# Minibinder variants against a bacterial HTH merR-type domain-containing protein

The target is a bacterial HTH merR-type domain-containing protein.

Target sequence: MKKSGKAYYMISVVAQKYNIHPQTLRLYEREGLLKPSRTEGNTRLYSEEDLDQLETILSLTRDLGVNLAGVEIILNMRRKIEQMQGEVNEFMEYVKREMVRGIDDWEKRLSTALVKSSPTDLVRTHPPKAEPDTSSRSKTQ

Starting minibinder: SNKYERMLSFLNRKEAQTLEQMAMIRRRQAESAAEAAMEPDQELYGRRAAGASREIDGLYDPASRLLQTIRGLKAFIEAQMQ

The predicted pose of the binder on its target:
Amino acid sequence: MKKSGKAYYMISVVAQKYNIHPQTLRLYEREGLLKPSRTEGNTRLYSEEDLDQLETILSLTRDLGVNLAGVEIILNMRRKIEQMQGEVNEFMEYVKREMVRGIDDWEKRLSTALVKSSPTDLVRTHPPKAEPDTSSRSKTQ
Amino acid sequence: SNKYERMLSFLNRKEAQTLEQMAMIRRRQAESAAEAAMEPDQELYGRRAAGASREIDGLYDPASRLLQTIRGLKAFIEAQMQ
């Protein structure tokens, strides 16, 4: 089994680390809030990224009193923001390619404009995803 | 020319989308605060109010930075059209 040197954790270790019942972790997976990888023997492996997401879910539920439907809403908002960040980043790369072919200093001028607009580091990574509401009309907005 | 207009059209749409998300985040915060305010236990109320603040920081700040980036790009493109 070839890993990029990343650490993986078994469900029992994760449950003990965060003082939660393993069934709670299974619930989060069933609701789509966590997606741990599986071994060939169908054993769940939680990555560091999975633990970061779990910490966010626990913060939203324990600290904020947000039910799992609300968690899903918040995580969906975060995912949308990340998607829009990606689209704007891709657009910037397109602009650079179009301008570099015609004008040598475009990349410098664009970089200067972005600095004035409080730039560059568009987003610190945030844990994604809220749990969907169980069945009701999720269509409103 | 027409290329710059298409670039601005894209950016205007992203600006509108970003502003819409920021408004939705504000509404979610207000809902969370109203729910917390119905709590009779003062310690639990305090935790929920603090949680609403963290929710805002985790969602609103990145959206605000994205908005600033979009507006900077718009200004840059507009300058090229003149």

All structures and binding outcomes here are computed predictions, and none comes from a laboratory measurement.

## Q68R and L73R

What happens when Q68R and L73R put two arginines on the binder's second helix?

The pair is predicted to impair binding, so the starting sequence remains the working design. Binder Leu73 rests against target Met92 and Leu114, whereas Arg73 keeps only Met92. Binder Arg68 loses the glutamine's faint contact with target Ser117 and Ser118. A charge in the nonpolar patch is a plausible cause, though neither replacement is tested alone.

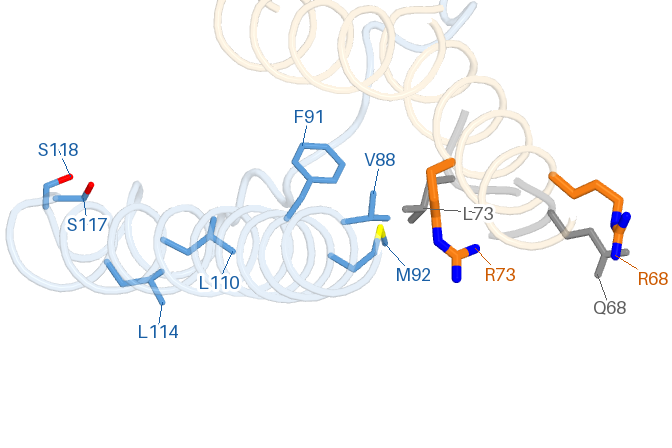
L73R and Q68R, with old side chains in gray, new ones in orange, and target residues including Met92, Leu114 and Ser117 in blue. Throughout, dashed lines are the polar contacts of just the one model drawn; the description keeps to bonds found in a majority of the models.

## I25V and R28K

How does the design respond to I25V and R28K in its first helix?

These replacements are predicted to be neutral and are not kept. Binder Val25 settles against target Met77, which the isoleucine only grazes, while binder residue 28 moves from Met77 to target Ile73. Both retain their chemical character, which may explain the even trade.

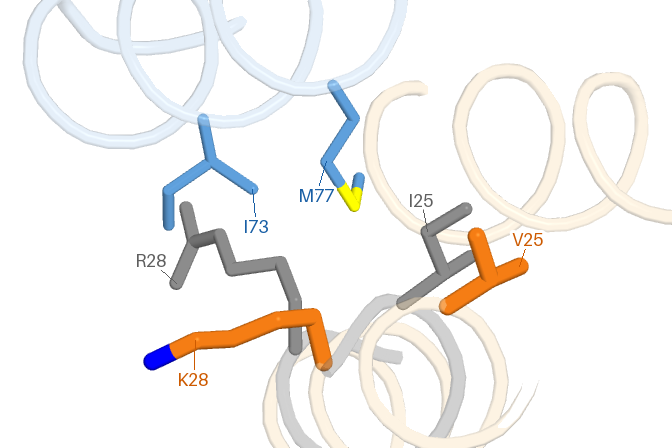
R28K and I25V near target Ile73 and Met77, with the old binder overlaid on the new pose.

## M7Y

What does M7Y do in the first helix?

It is computed to make little difference, and methionine stays. Binder Met7 touches target Phe91, Tyr94, Val95 and Met99, and tyrosine retains all but Met99. The salt bridge from binder Lys3 to target Glu98 also disappears. The ring seems an adequate substitute on this nonpolar surface.

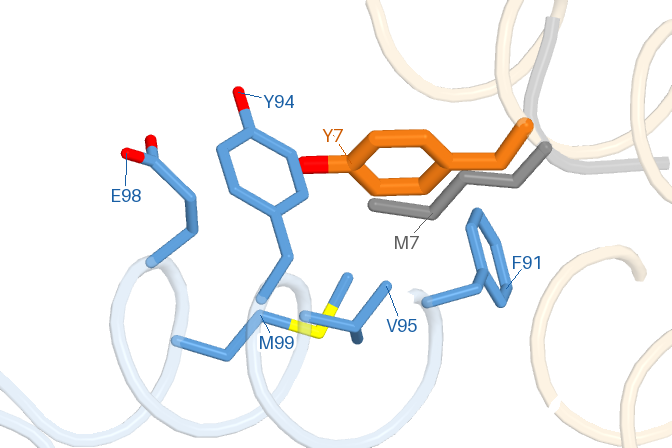
M7Y beside target Phe91, Tyr94, Val95, Glu98 and Met99.

## R28V and P62K

How do R28V and P62K, one on each helix, fare together?

Predicted binding is about the same, so neither is adopted. Binder Val28 meets target Met77 as the arginine does, and binder Ile25 joins it. Binder Pro62 only skims target Ile81 and Gln85, while Lys62 lies against Ile81. The closer contacts bring no evident advantage.

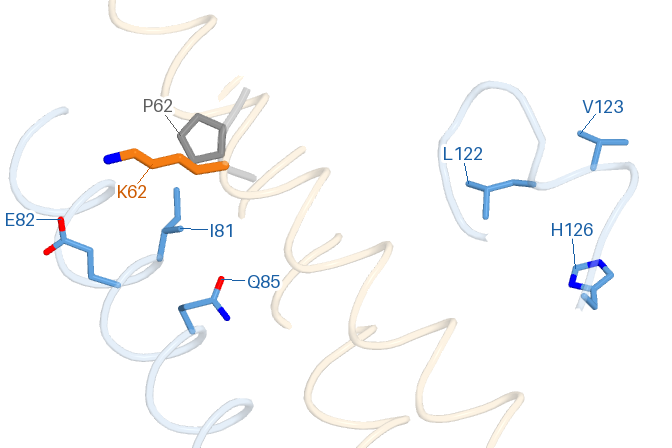
P62K with nearby target residues, including Ile81, Glu82 and Gln85.

## P62Y and L66W

What follows when P62Y and L66W add aromatic rings to the second helix?

This step is predicted to diminish binding sharply and is discarded. Binder Tyr62 reaches further than proline, touching target Ile81, Pro119 and Leu122 and hydrogen bonding to Gln85 and the Ser117 backbone. Binder Leu66 sits against target Met84, Gln85 and Val88, and tryptophan trades Met84 for Leu114. The binder moves, and its Leu73 loses target Leu114. The combined bulk may disturb the fit despite the new bonds.

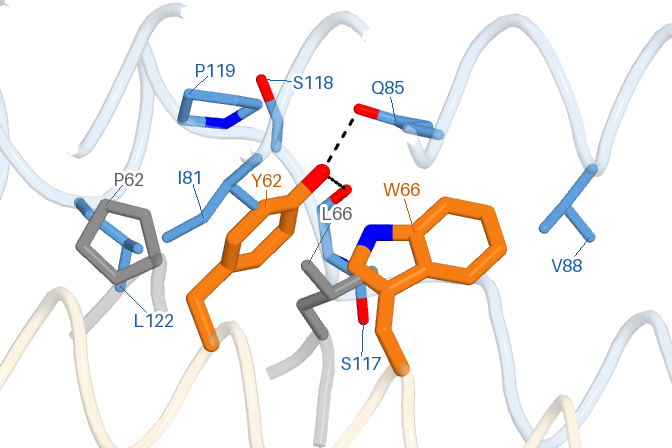
L66W and P62Y among target residues including Ile81, Gln85, Val88 and Ser117.

## T18I and R48K

What is the effect of T18I in the first helix with R48K in the second?

The computed effect is neutral, and the working design stands. Binder residue 18 brushes target Met84 before and after, adding a faint touch on Ile81. Binder residue 48 exchanges light contact with target Leu64 and Gly65 for Asp63 and Leu64. The binder repositions and its Lys14 loses packing against target Glu87, at no apparent net cost.

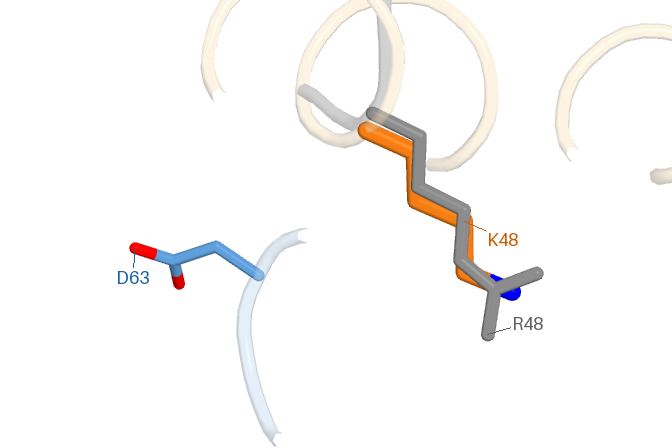
R48K near target Asp63, with the old binder superimposed on the new pose.

## G51L and L59V

How does the second helix take G51L and L59V?

Binding is predicted to hold steady, and both are left behind. Binder Leu51 lies against target Asp63 and Leu64, where glycine hardly reaches Leu64. Binder Val59 preserves the leucine's contacts with target Met77 and Arg78, suggesting that a smaller nonpolar group can serve. Binder Gln21 switches from target Met84 to Ile81.

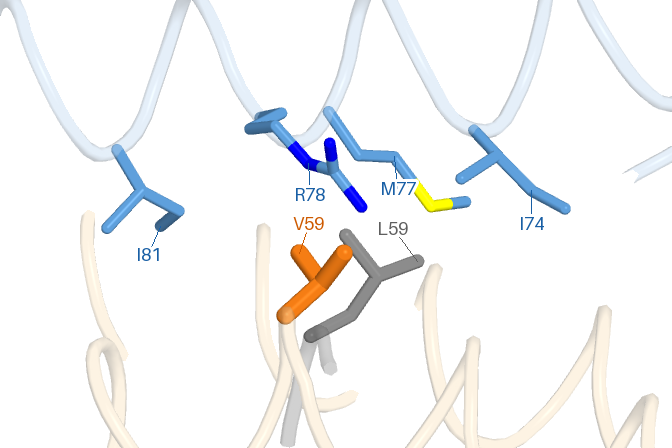
L59V facing target Ile74, Met77, Arg78 and Ile81.

## Q17V and G72V

What comes of placing a valine on each helix with Q17V and G72V?

The step is predicted to be neutral and is not retained. Glancing contacts become firmer, between binder residue 17 and target Met84 and between binder residue 72 and target Ala113. These small nonpolar additions apparently contribute little.

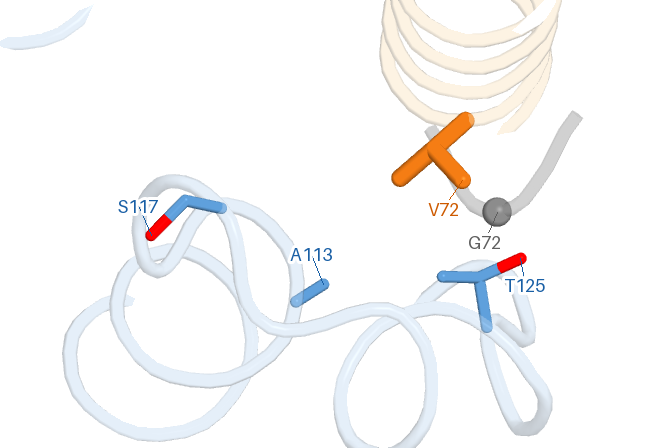
G72V near target Ala113, Ser117 and Thr125.

## I56L and Q80M

Where do I56L and Q80M, both on the second helix, leave the design?

Together they are predicted to improve binding, and both enter the working design. Binder Ile56 has no consistent partner, but Leu56 reaches target Ile74. Binder Met80 gives up the glutamine's hydrogen bond to target Arg109 and only grazes Met99, Ile103 and Arg109. Binder Arg48 also settles onto target Leu64. Leucine's different branching may improve the nonpolar fit, but the credit cannot be divided.

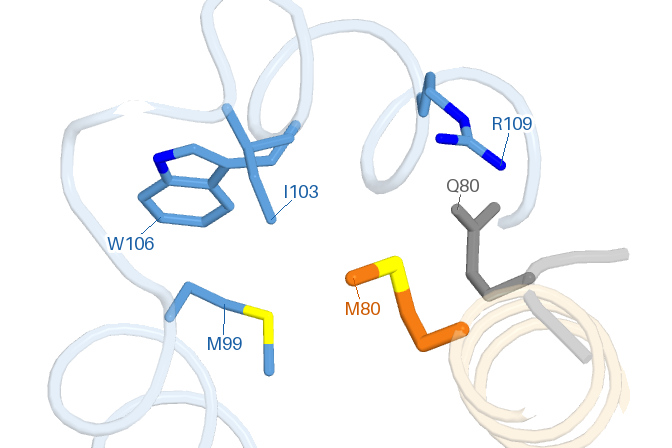
Q80M with target Met99, Ile103, Trp106 and Arg109.

## L11H and E55D

What results from L11H in the first helix and E55D in the second?

The combination is computed to be strongly unfavorable and is dropped. Binder His11 keeps the leucine's contact with target Phe91 but is more polar. Binder Glu55 lightly touches target Leu60 and Leu64, whereas Asp55 presses against the likewise negative target Asp63. Repulsion, a poorer match to Phe91, or both may outweigh new contacts made by binder Thr18, Ala52 and Ile77.

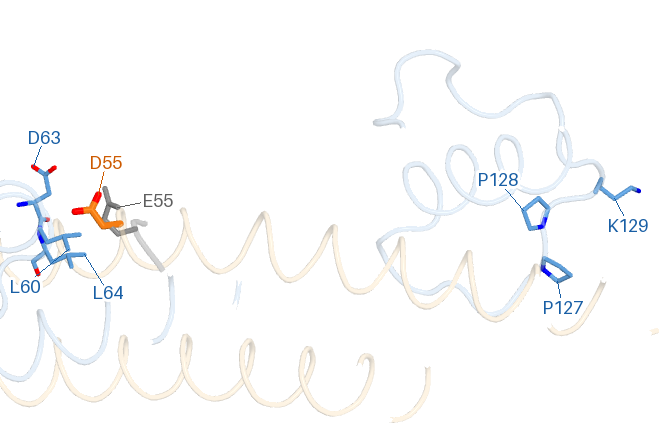
E55D beside target residues including Leu60, Asp63 and Leu64.

## R65H

How does R65H on the second helix affect binding?

No appreciable change is predicted, and arginine stays. Binder Arg65 forms a salt bridge with target Asp121, while His65 leans on target Val123 instead. The bridge appears dispensable, as charge pairs exposed to water often are.

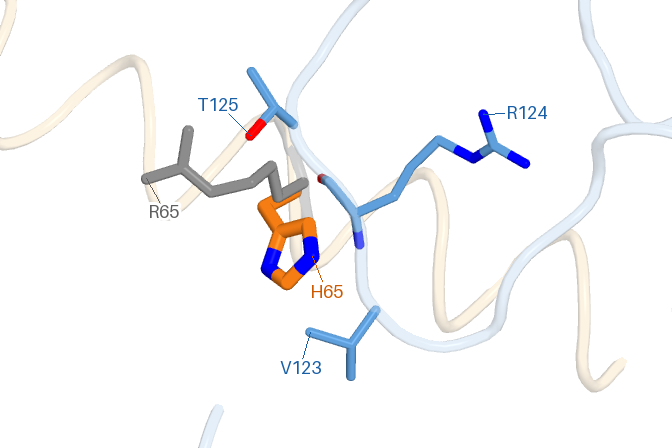
R65H near target Val123, Arg124 and Thr125, with the old binder overlaid on the new pose.

## R47K and R65E

What about R47K and R65E on the same helix?

This pair is also computed to be neutral and is set aside. Binder residue 47 has no lasting target contact in either form. Binder Glu65 loses the bridge to target Asp121 and meets Thr125, while binder Gln68 gains target Pro119. Tolerance of either charge suggests that position 65 matters little.

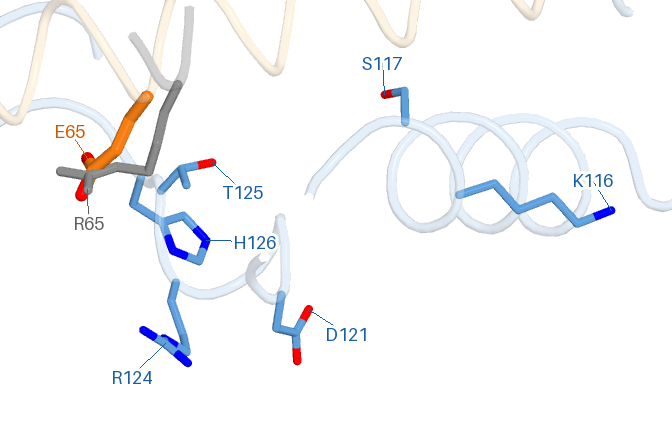
R65E among target residues including Asp121, Arg124 and Thr125.

## A52L

What does A52L do on its own in the second helix?

It is predicted to boost binding and is carried forward. Binder Ala52 scarcely reaches target Leu64 and Val66, while Leu52 rests against Val66 and the binder's placement adjusts. As the sole replacement it earns the credit, probably because a longer nonpolar side chain covers this hydrophobic patch better.

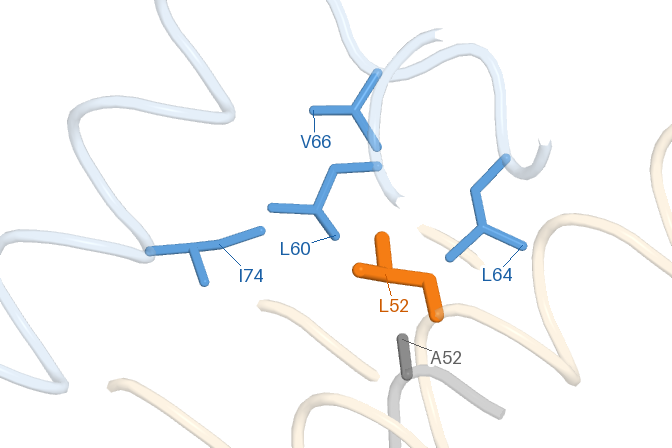
A52L facing target Leu60, Leu64, Val66 and Ile74.

## S9A and E55F

How do S9A in the first helix and E55F in the second turn out?

They are predicted to be beneficial, and the working design takes both. Binder Glu55 only skims target Ser59, Leu60 and Leu64, but Phe55 nestles against Thr56, Leu60 and Ile74. Binder Ile25 gains target Met77, and binder Leu52 adds target Leu64. Binder residue 9 has no stable target contact either way, so the ring on a largely nonpolar surface is the likelier contributor, although it is not tested alone.

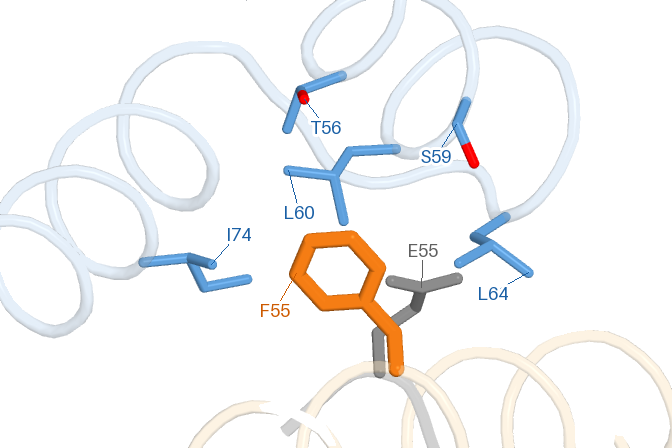
E55F with target Thr56, Ser59, Leu60, Leu64 and Ile74.

## I25E and I70M

What happens when I25E and I70M replace an isoleucine on each helix?

The step is predicted to be highly deleterious, and both isoleucines stay. Binder residue 25 still touches target Met77, and binder residue 70 still touches target Val88. Binder Ala63 loses target Ile81, while binder Lys3, Met7 and Ile77 gain contacts. These changes do not readily explain so large a drop. A carboxylate against nonpolar Met77 may be costly, though the flexible methionine could also contribute.

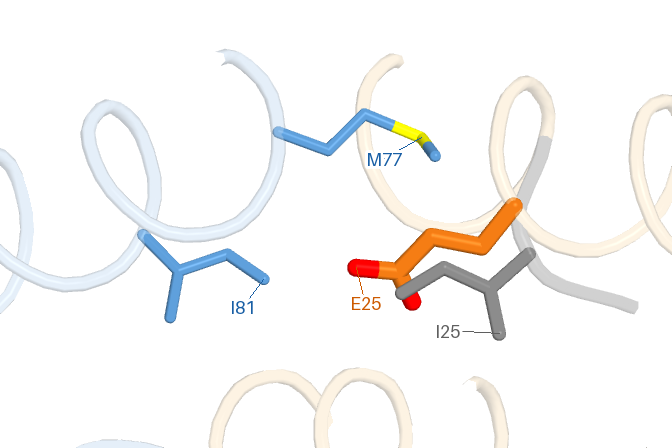
I25E beside target Met77 and Ile81.

## R28V and G72Q

How does the design fare with R28V in the first helix and G72Q in the second?

Computed binding is essentially unchanged, so neither is kept. Binder Arg28 brushes target Gly70, Ile73 and Ile74, and Val28 brushes Met77 instead. Unlike glycine, binder Gln72 hydrogen bonds to target Ser117, which may merely replace bonds to water.

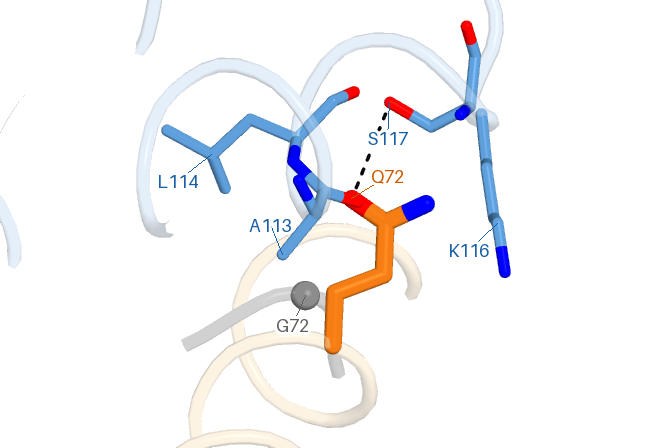
G72Q near target Ala113, Leu114, Lys116 and Ser117.

## L52Q and L59G

What is the outcome of L52Q and L59G in the second helix?

The pair is computed to be unfavorable, and the leucines remain. Binder Gln52 keeps contact with target Leu64 and Val66 and adds a hydrogen bond to the Leu64 backbone. Binder Leu59 lies against target Arg78, which Gly59 hardly reaches. Binder Phe55 now engages Arg78, and binder Ile25 loses target Met77. Reduced nonpolar surface and glycine's tendency to loosen helices are both plausible causes.

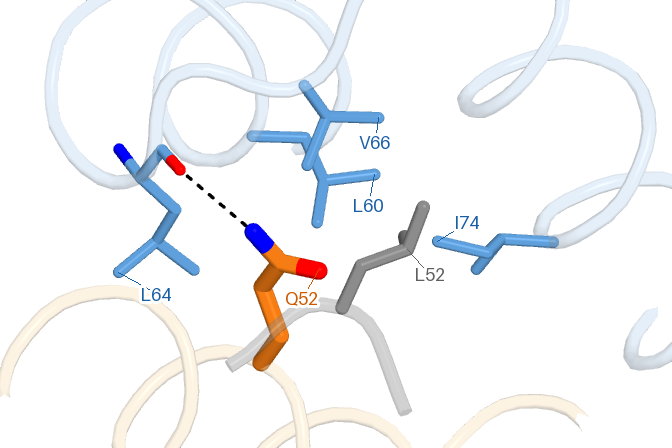
L52Q facing target Leu60, Leu64, Val66 and Ile74.

## I25P and L66G

What do I25P in the first helix and L66G in the second do?

They are predicted to impair binding severely and are rejected. In the working design, binder Ile25 meets target Met77, and binder Leu66 meets target Met84, Gln85 and Val88. The variant cannot be placed reliably on the target, so its contacts are unknown. Proline and glycine may destabilize the helices while also removing nonpolar bulk.

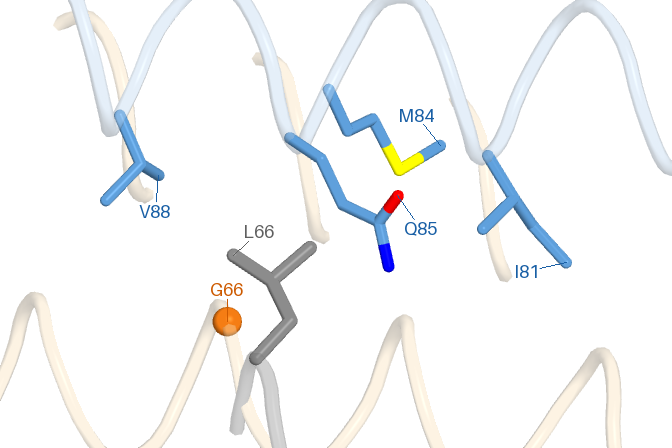
L66G with target Ile81, Met84, Gln85 and Val88.

## The final design and what the target favors

The best design in the series carries S9A, A52L, E55F, I56L and Q80M. It is predicted to bind far better than the start, with a confidently modelled interface.

Final sequence: SNKYERMLAFLNRKEAQTLEQMAMIRRRQAESAAEAAMEPDQELYGRRAAGLSRFLDGLYDPASRLLQTIRGLKAFIEAMMQ

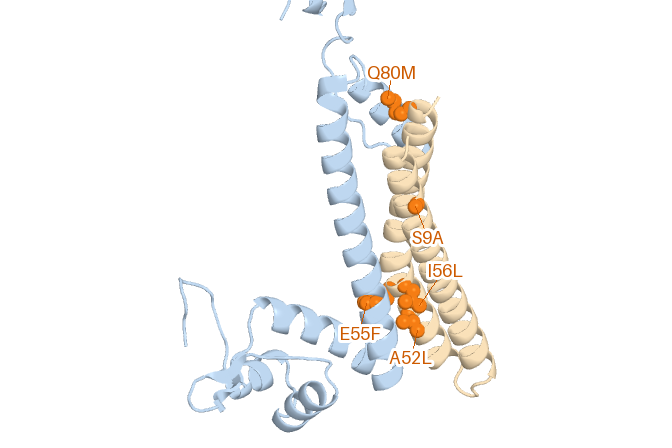
The whole final complex, with the target in pale blue, the binder in pale orange and side chains that differ from the start as orange spheres.

The predictions favor two binder helices presenting a long, mostly nonpolar face. At one end, binder Leu52, Phe55 and Leu56 cover the patch formed by target Thr56, Leu60, Leu64, Val66 and Ile74. Sizeable hydrophobic side chains suit these positions, with the most direct evidence at 52.

In the middle, aliphatic side chains at binder positions 25, 59, 66 and 70 meet target Met77, Arg78, Met84 and Val88, and valine appears acceptable at 25 and 59. Further along, binder Met7, Phe10, Leu11 and Leu73 gather around target Phe91, and binder Phe76 meets target Arg109 and Leu110. Binder Lys3 and Lys14 add salt bridges to target Glu98 and Glu87, while binder positions 28, 65 and 72 tolerate varied chemistry.

Judging from paired replacements, the predictions disfavor charge or polarity at binder positions 11, 25, 52 and 73, aspartate at 55 beside target Asp63, large rings at 62 and 66 together, and proline or glycine in place of the aliphatic contacts. They favor keeping a close nonpolar fit over adding hydrogen bonds at its expense.